Target, a bacterial response regulatory domain-containing protein: MEKILAIDDEEDILNLIRDILSAEGFEVETSLSAEYGITLLERYSPDLILLDLMLPGMDGWEFLRIIKSDDRFKDVPVILLTCRGELRDKVLGLESGAADYITKPFTPDGLIQRIRTLLKEKEDGQNR

Starting design, a 64-residue minibinder: MSEWEKLYEESLKKLEELMKKGDLKAIRKFLIDFYKKYGEKSPEGEEVFRKLWDAYSEYLESRQ

In silico complex, binder last:
Amino acid sequence: MEKILAIDDEEDILNLIRDILSAEGFEVETSLSAEYGITLLERYSPDLILLDLMLPGMDGWEFLRIIKSDDRFKDVPVILLTCRGELRDKVLGLESGAADYITKPFTPDGLIQRIRTLLKEKEDGQNR
Amino acid sequence: MSEWEKLYEESLKKLEELMKKGDLKAIRKFLIDFYKKYGEKSPEGEEVFRKLWDAYSEYLESRQ
Repeated sequence: MEKILAIDDEEDILNLIRDILSAEGFEVETSLSAEYGITLLERYSPDLILLDLMLPGMDGWEFLRIIKSDDRFKDVPVILLTCRGELRDKVLGLESGAADYITKPFTPDGLIQRIRTLLKEKEDGQNR
Repeated sequence: MSEWEKLYEESLKKLEELMKKGDLKAIRKFLIDFYKKYGEKSPEGEEVFRKLWDAYSEYLESRQ
């Protein structure tokens, strides 16, 4: 069962993500903060991370930098899922190691399909 | 056709070749390089980048 970690300071968004992805057979852990998300990573090995950039305290950019500099997690695909829609931020996300950047609002099917594509390409494309 | 329309057509063709191979690392590099060369330099380059980004987003959403 593929494992997803979702980090967003909005509880309603996390509940929606959990409902959508659990119905699709994913195991989902959620965190309301980047700080707690880091502590979860010490105990869990997600196959993909959904990350909001606009977090109070440690923001999503700092979280992304931390995990991409850690050999244990740097290869875990990260989808940035956020209200920030500027093209400059999308490029910065990719430069910072994110695999995708989705602007809220999102559709359930769109989110599921992007997750499956990235997980499938990780399996298939990494042997080349 | 305009210089920008020609750039878009040529760049989309290159992006589609990378998507056919499924080489995510190369796709990301292509998008980053395009933005730095054209997208952040003018409104016209930014619009071409947006179209390329939309094509990439569509690729990620279209399974199999």

The binder's second and third helices lay against a mostly helical site. One target helix presented a hydrophobic patch of L87, V91 and L94, bordered by R88, K90 and E95. The site continued through a loop (A98, A99) and a strand (D100, Y101) to another helix carrying R114, T117 and E121.

Nothing here was measured: both the structures and the outcomes are computed predictions. Each mutant was made from, and compared with, the best design up to that point, called the baseline.

## Mutant 1: W53→F

With W53→F in binder helix 3, the modelled interface deteriorated sharply. The tryptophan had rested against target K90, L94 and Y101, whereas the mutant could not be placed reliably on the target. Phenylalanine is aromatic too, but its smaller ring probably could not span the gap between the target's helix and strand.

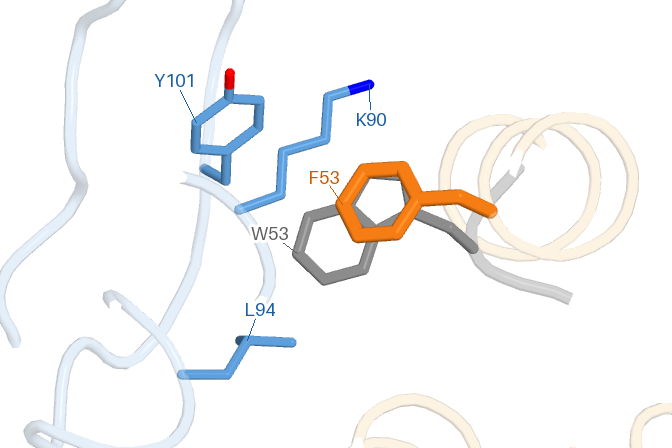
W53→F beside target K90, L94 and Y101, with the old side chain in gray, the new one in orange and target residues in blue. In every panel, a dashed line is a polar contact in that particular model; a bond that most other predictions lack is treated as absent in the text.

## Mutant 2: R28→I

The predicted effect of R28→I, in helix 2, was negative. Isoleucine kept the arginine's contact with target L94 and added one with A99, so packing alone did not explain the result. The length or charge of arginine may have mattered.

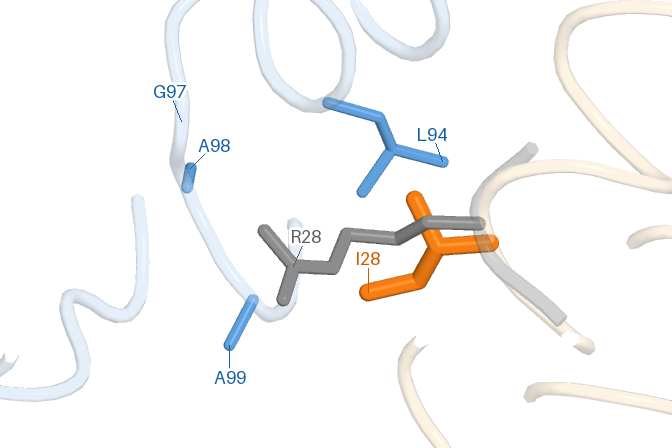
R28→I with target L94, G97, A98 and A99.

## Mutant 3: Y35→D

Y35→D, also in helix 2, had a strongly negative predicted effect. The tyrosine had covered target L87, R88 and V91, and without it no dependable binding arrangement emerged. A short, charged side chain was presumably a poor cover for this largely hydrophobic surface, even with R88 nearby.

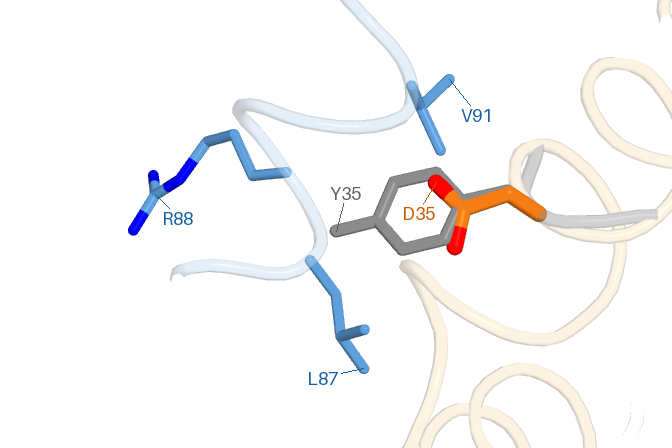
Y35→D, superimposed on the earlier design's pose, with target L87, R88 and V91.

## Mutant 4: G22→Y

The modelled interface improved with G22→Y, in a binder loop. Glycine had made no lasting contact, while tyrosine leaned on target T117 and hydrogen-bonded to its backbone. This extended the interface at its edge, which may have helped in this background. The mutant became the baseline.

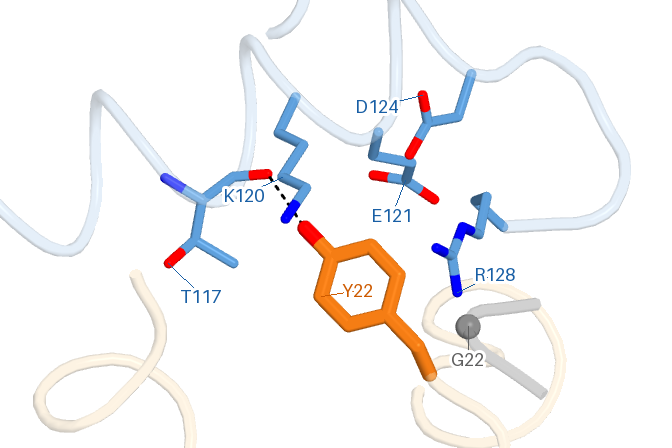
G22→Y with target T117, K120, E121, D124 and R128.

## Mutant 5: R63→A

R63→A, near the binder's C-terminus, left the modelled interface about the same. R63 had made a backbone hydrogen bond with target Q113 but sat near the similarly charged K120; alanine only grazed Q113 and T117. The lost bond and the relieved repulsion may have cancelled out, and the baseline kept R63.

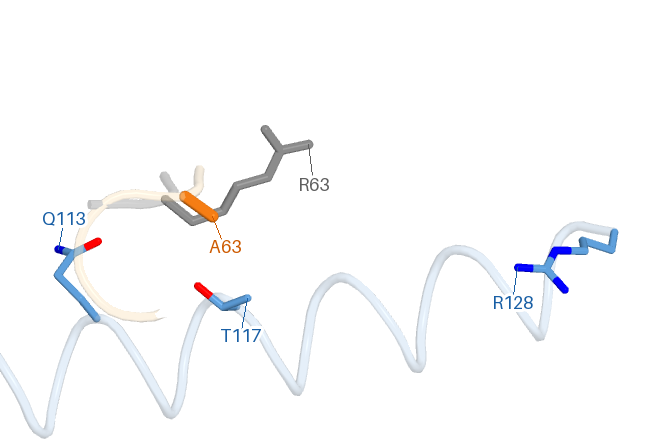
R63→A with target Q113, T117 and R128.

## Mutant 6: Y56→K

For Y56→K in helix 3, the predicted effect was positive. The tyrosine, hydrogen-bonded to the backbone of target A99 in the starting design, only brushed A99 and D100 in the baseline. Lysine formed a salt bridge with D100, which apparently outweighed its closeness to the target's positive R114. K56 joined Y22 in the baseline.

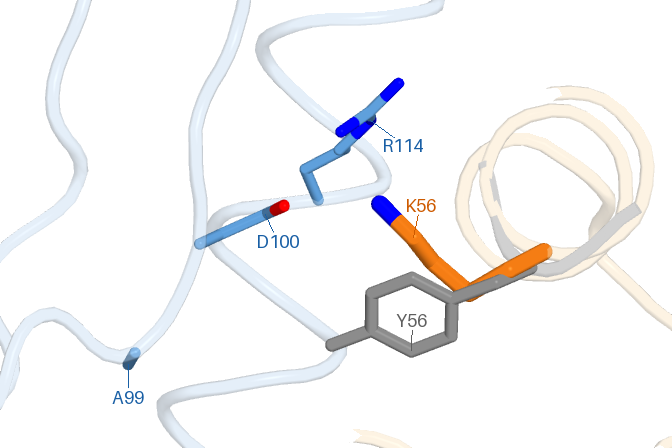
Y56→K with target A99, D100 and R114.

## Mutant 7: I32→N

The helix 2 replacement I32→N made the modelled interface deteriorate severely. Isoleucine had nestled against target V91, L94 and E95; with asparagine, the binder's position became uncertain. Burying an amide against hydrophobic side chains leaves its hydrogen-bonding groups unsatisfied, a likely cost here.

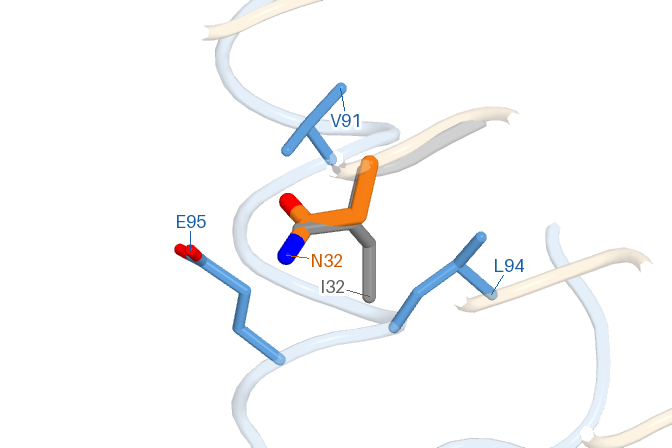
I32→N, overlaid on the earlier design's pose, with target V91, L94 and E95.

## Mutant 8: F49→L

A large negative predicted effect followed F49→L in helix 3. Phenylalanine had reached both L87 and V91 of the target, but leucine reached only L87. Elsewhere, binder Y35 lost target L87, binder W53 lost target Y101, and binder R28 lost a salt bridge it had been making with target E121. The ring seemed to help seat the whole binder.

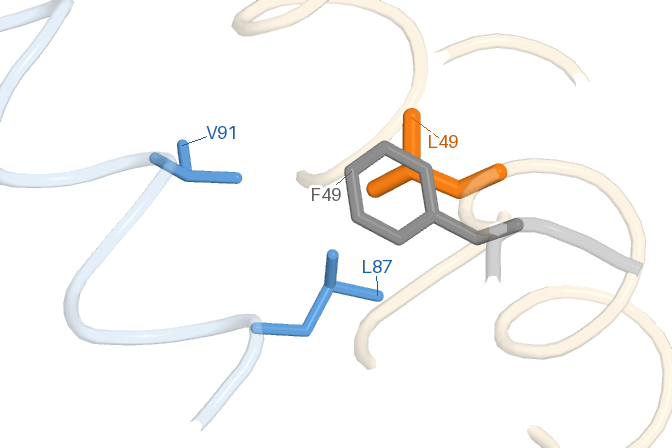
F49→L with target L87 and V91.

## Mutant 9: D33→E

D33→E in helix 2 was essentially neutral in the prediction and was not kept. Neither side chain engaged the target consistently, so lengthening it while keeping the charge probably had little to act on.

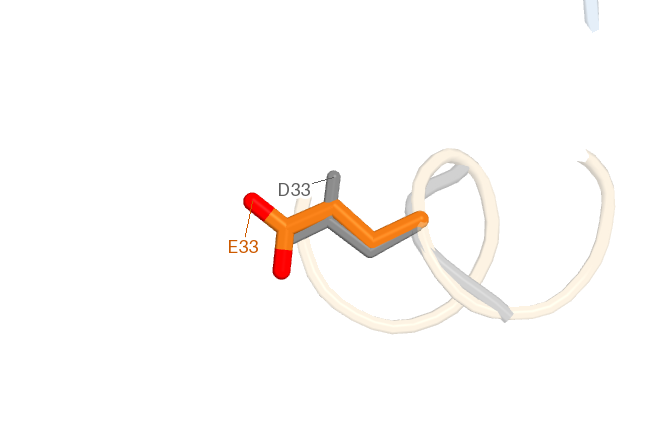
D33→E, with no target residue near enough to be drawn.

## Mutant 10: I32→T

With I32→T, the modelled interface deteriorated greatly. Threonine still touched target V91, L94 and E95, although binder Y35 came away from target L87. Threonine is branched like isoleucine but smaller and more polar. Together with the asparagine mutant, this suggested that the position needed hydrophobic bulk.

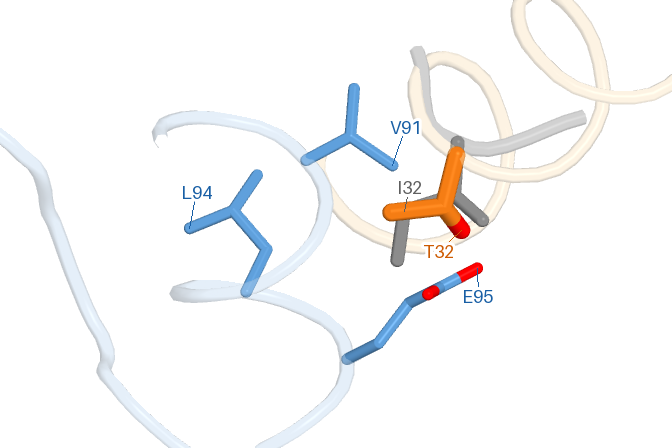
I32→T with target V91, L94 and E95.

## Mutant 11: E61→D

The predicted effect of E61→D, late in helix 3, was strongly negative. Aspartate retained the salt bridge with target R114 and the contact with G110, but no longer packed along R114. The binder also lost its R28 bridge to target E121 and its Y35 contact with target L87, while its L24 picked up target L118. The shorter acid may have shifted the binder in reaching its partner.

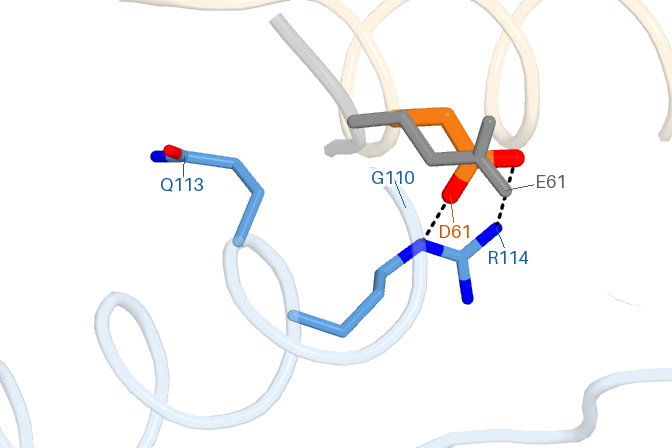
E61→D with target G110, Q113 and R114.

## Mutant 12: W53→F

W53→F, now on a baseline carrying Y22 and K56, again had a large negative predicted effect. Tryptophan's packing against target K90, L94 and Y101 gave way to a complex with no trustworthy arrangement. The earlier gains evidently could not make up for the smaller ring.

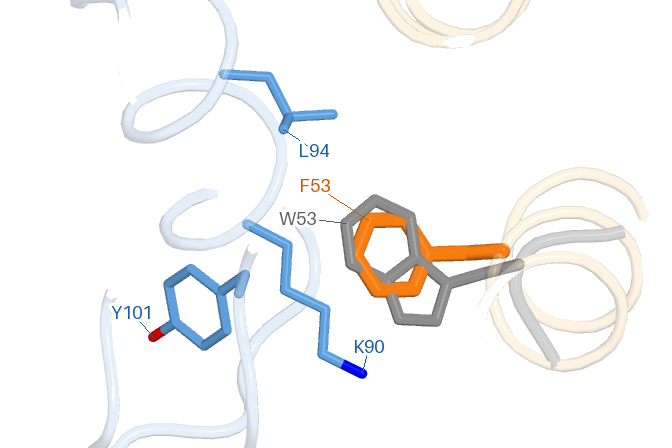
W53→F with target K90, L94 and Y101.

## Mutant 13: I27→V

I27→V in helix 2 improved the modelled interface. Neither residue made a persistent contact with the target, so the contacts did not explain the gain; a change in the binder's internal packing is one possibility. V27 was carried forward with Y22 and K56.

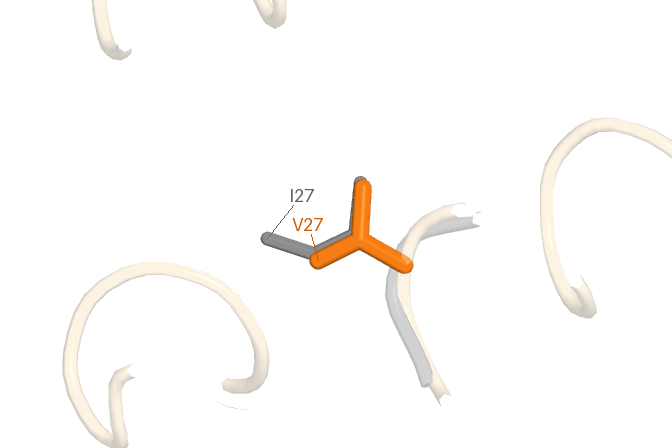
I27→V, with no target residue within drawing range.

## Mutant 14: Y22→G

The reversion Y22→G left the modelled interface roughly as good as before. Glycine gave up the hydrogen bond to the backbone of target T117, along with packing on T117, K120 and E121. These edge contacts therefore looked dispensable in this background, despite the tyrosine's earlier benefit. Y22 stayed in the baseline.

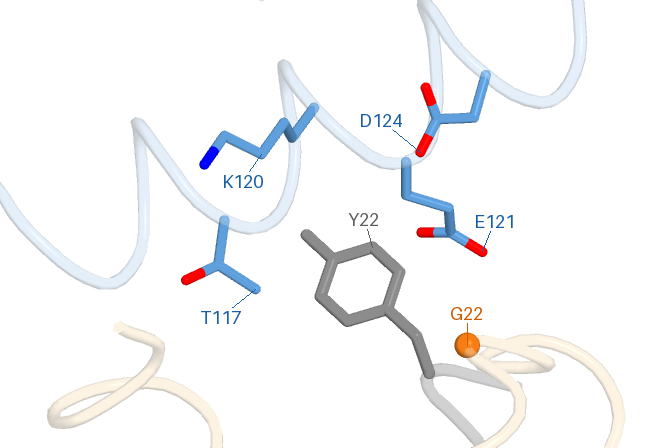
Y22→G with target T117, K120, E121 and D124.

## Mutant 15: E61→F

The modelled interface deteriorated steeply with E61→F. The ring lay against target R114 but could not form glutamate's salt bridge, and the contact with G110 disappeared. Since aspartate had kept the charge and also fared badly, the position appeared to need both reach and negative charge.

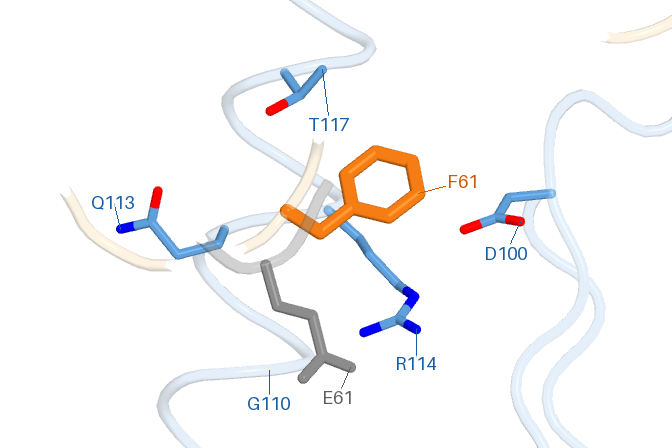
E61→F with target D100, G110, Q113, R114 and T117.

## Mutant 16: F49→A

F49→A had a heavily negative predicted effect. Alanine lost target V91 and scarcely reached L87. Binder W53 now touched L87, while binder E46 no longer did. As with leucine, a smaller side chain probably left a space that neighbouring residues could not properly fill.

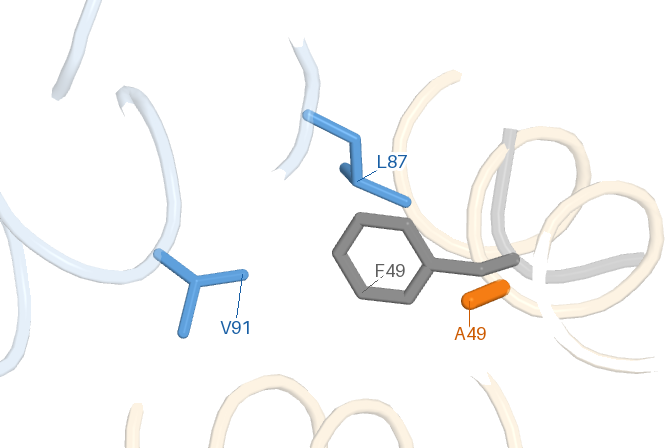
F49→A with target L87 and V91.

## Mutant 17: S57→D

For S57→D in helix 3, the predicted effect was about neutral. Serine's hydrogen bond to target R114 became a salt bridge, but the new carboxylate also sat near target D100. Attraction and repulsion plausibly offset each other, and S57 was retained.

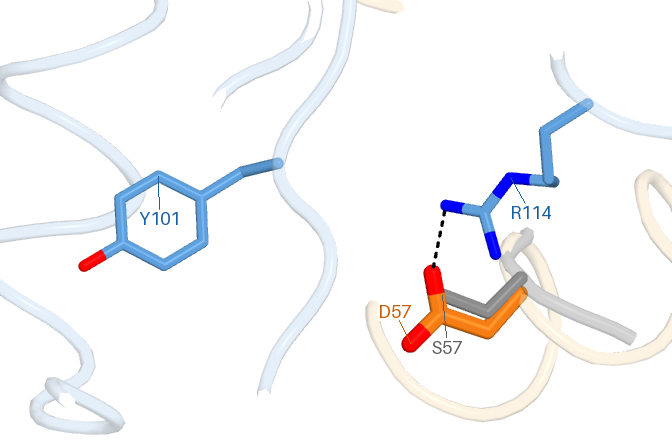
S57→D with target Y101 and R114.

## The best design

The best design overall carried G22→Y, I27→V and Y56→K, and its modelled interface was greatly improved over the start, with a confidently predicted arrangement.

Its sequence: MSEWEKLYEESLKKLEELMKKYDLKAVRKFLIDFYKKYGEKSPEGEEVFRKLWDAKSEYLESRQ

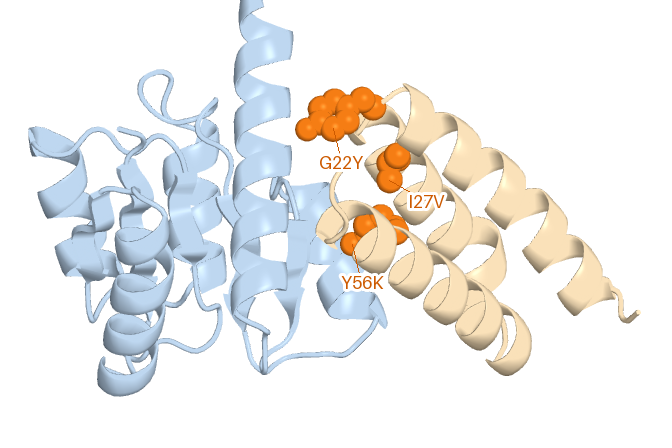
The whole final complex, with the target in pale blue, the binder in pale orange and the side chains that differ from the start as orange spheres.

## What this target wants from a binder

The predictions favored large hydrophobic side chains over the target's L87, V91 and L94. On the binder, that meant isoleucine at 32, aromatic rings at 35 and 49, and tryptophan at 53 reaching across to target Y101. Every smaller or more polar replacement tried at these positions was strongly disfavored, even the conservative-looking W53→F and F49→L.

Beside that core, they favored long, charged side chains: binder E61 against target R114, binder K56 against target D100, and binder R28, which in the final model lay on target L94 and A99 and bridged to E121. Valine was preferred at binder position 27 for no reason visible in the contacts, while positions 22, 33, 57 and 63 tolerated the alternatives tried. For predicted binding, the things to avoid were shrinking the hydrophobic core, putting short polar groups into it, and shortening or removing the acid at 61.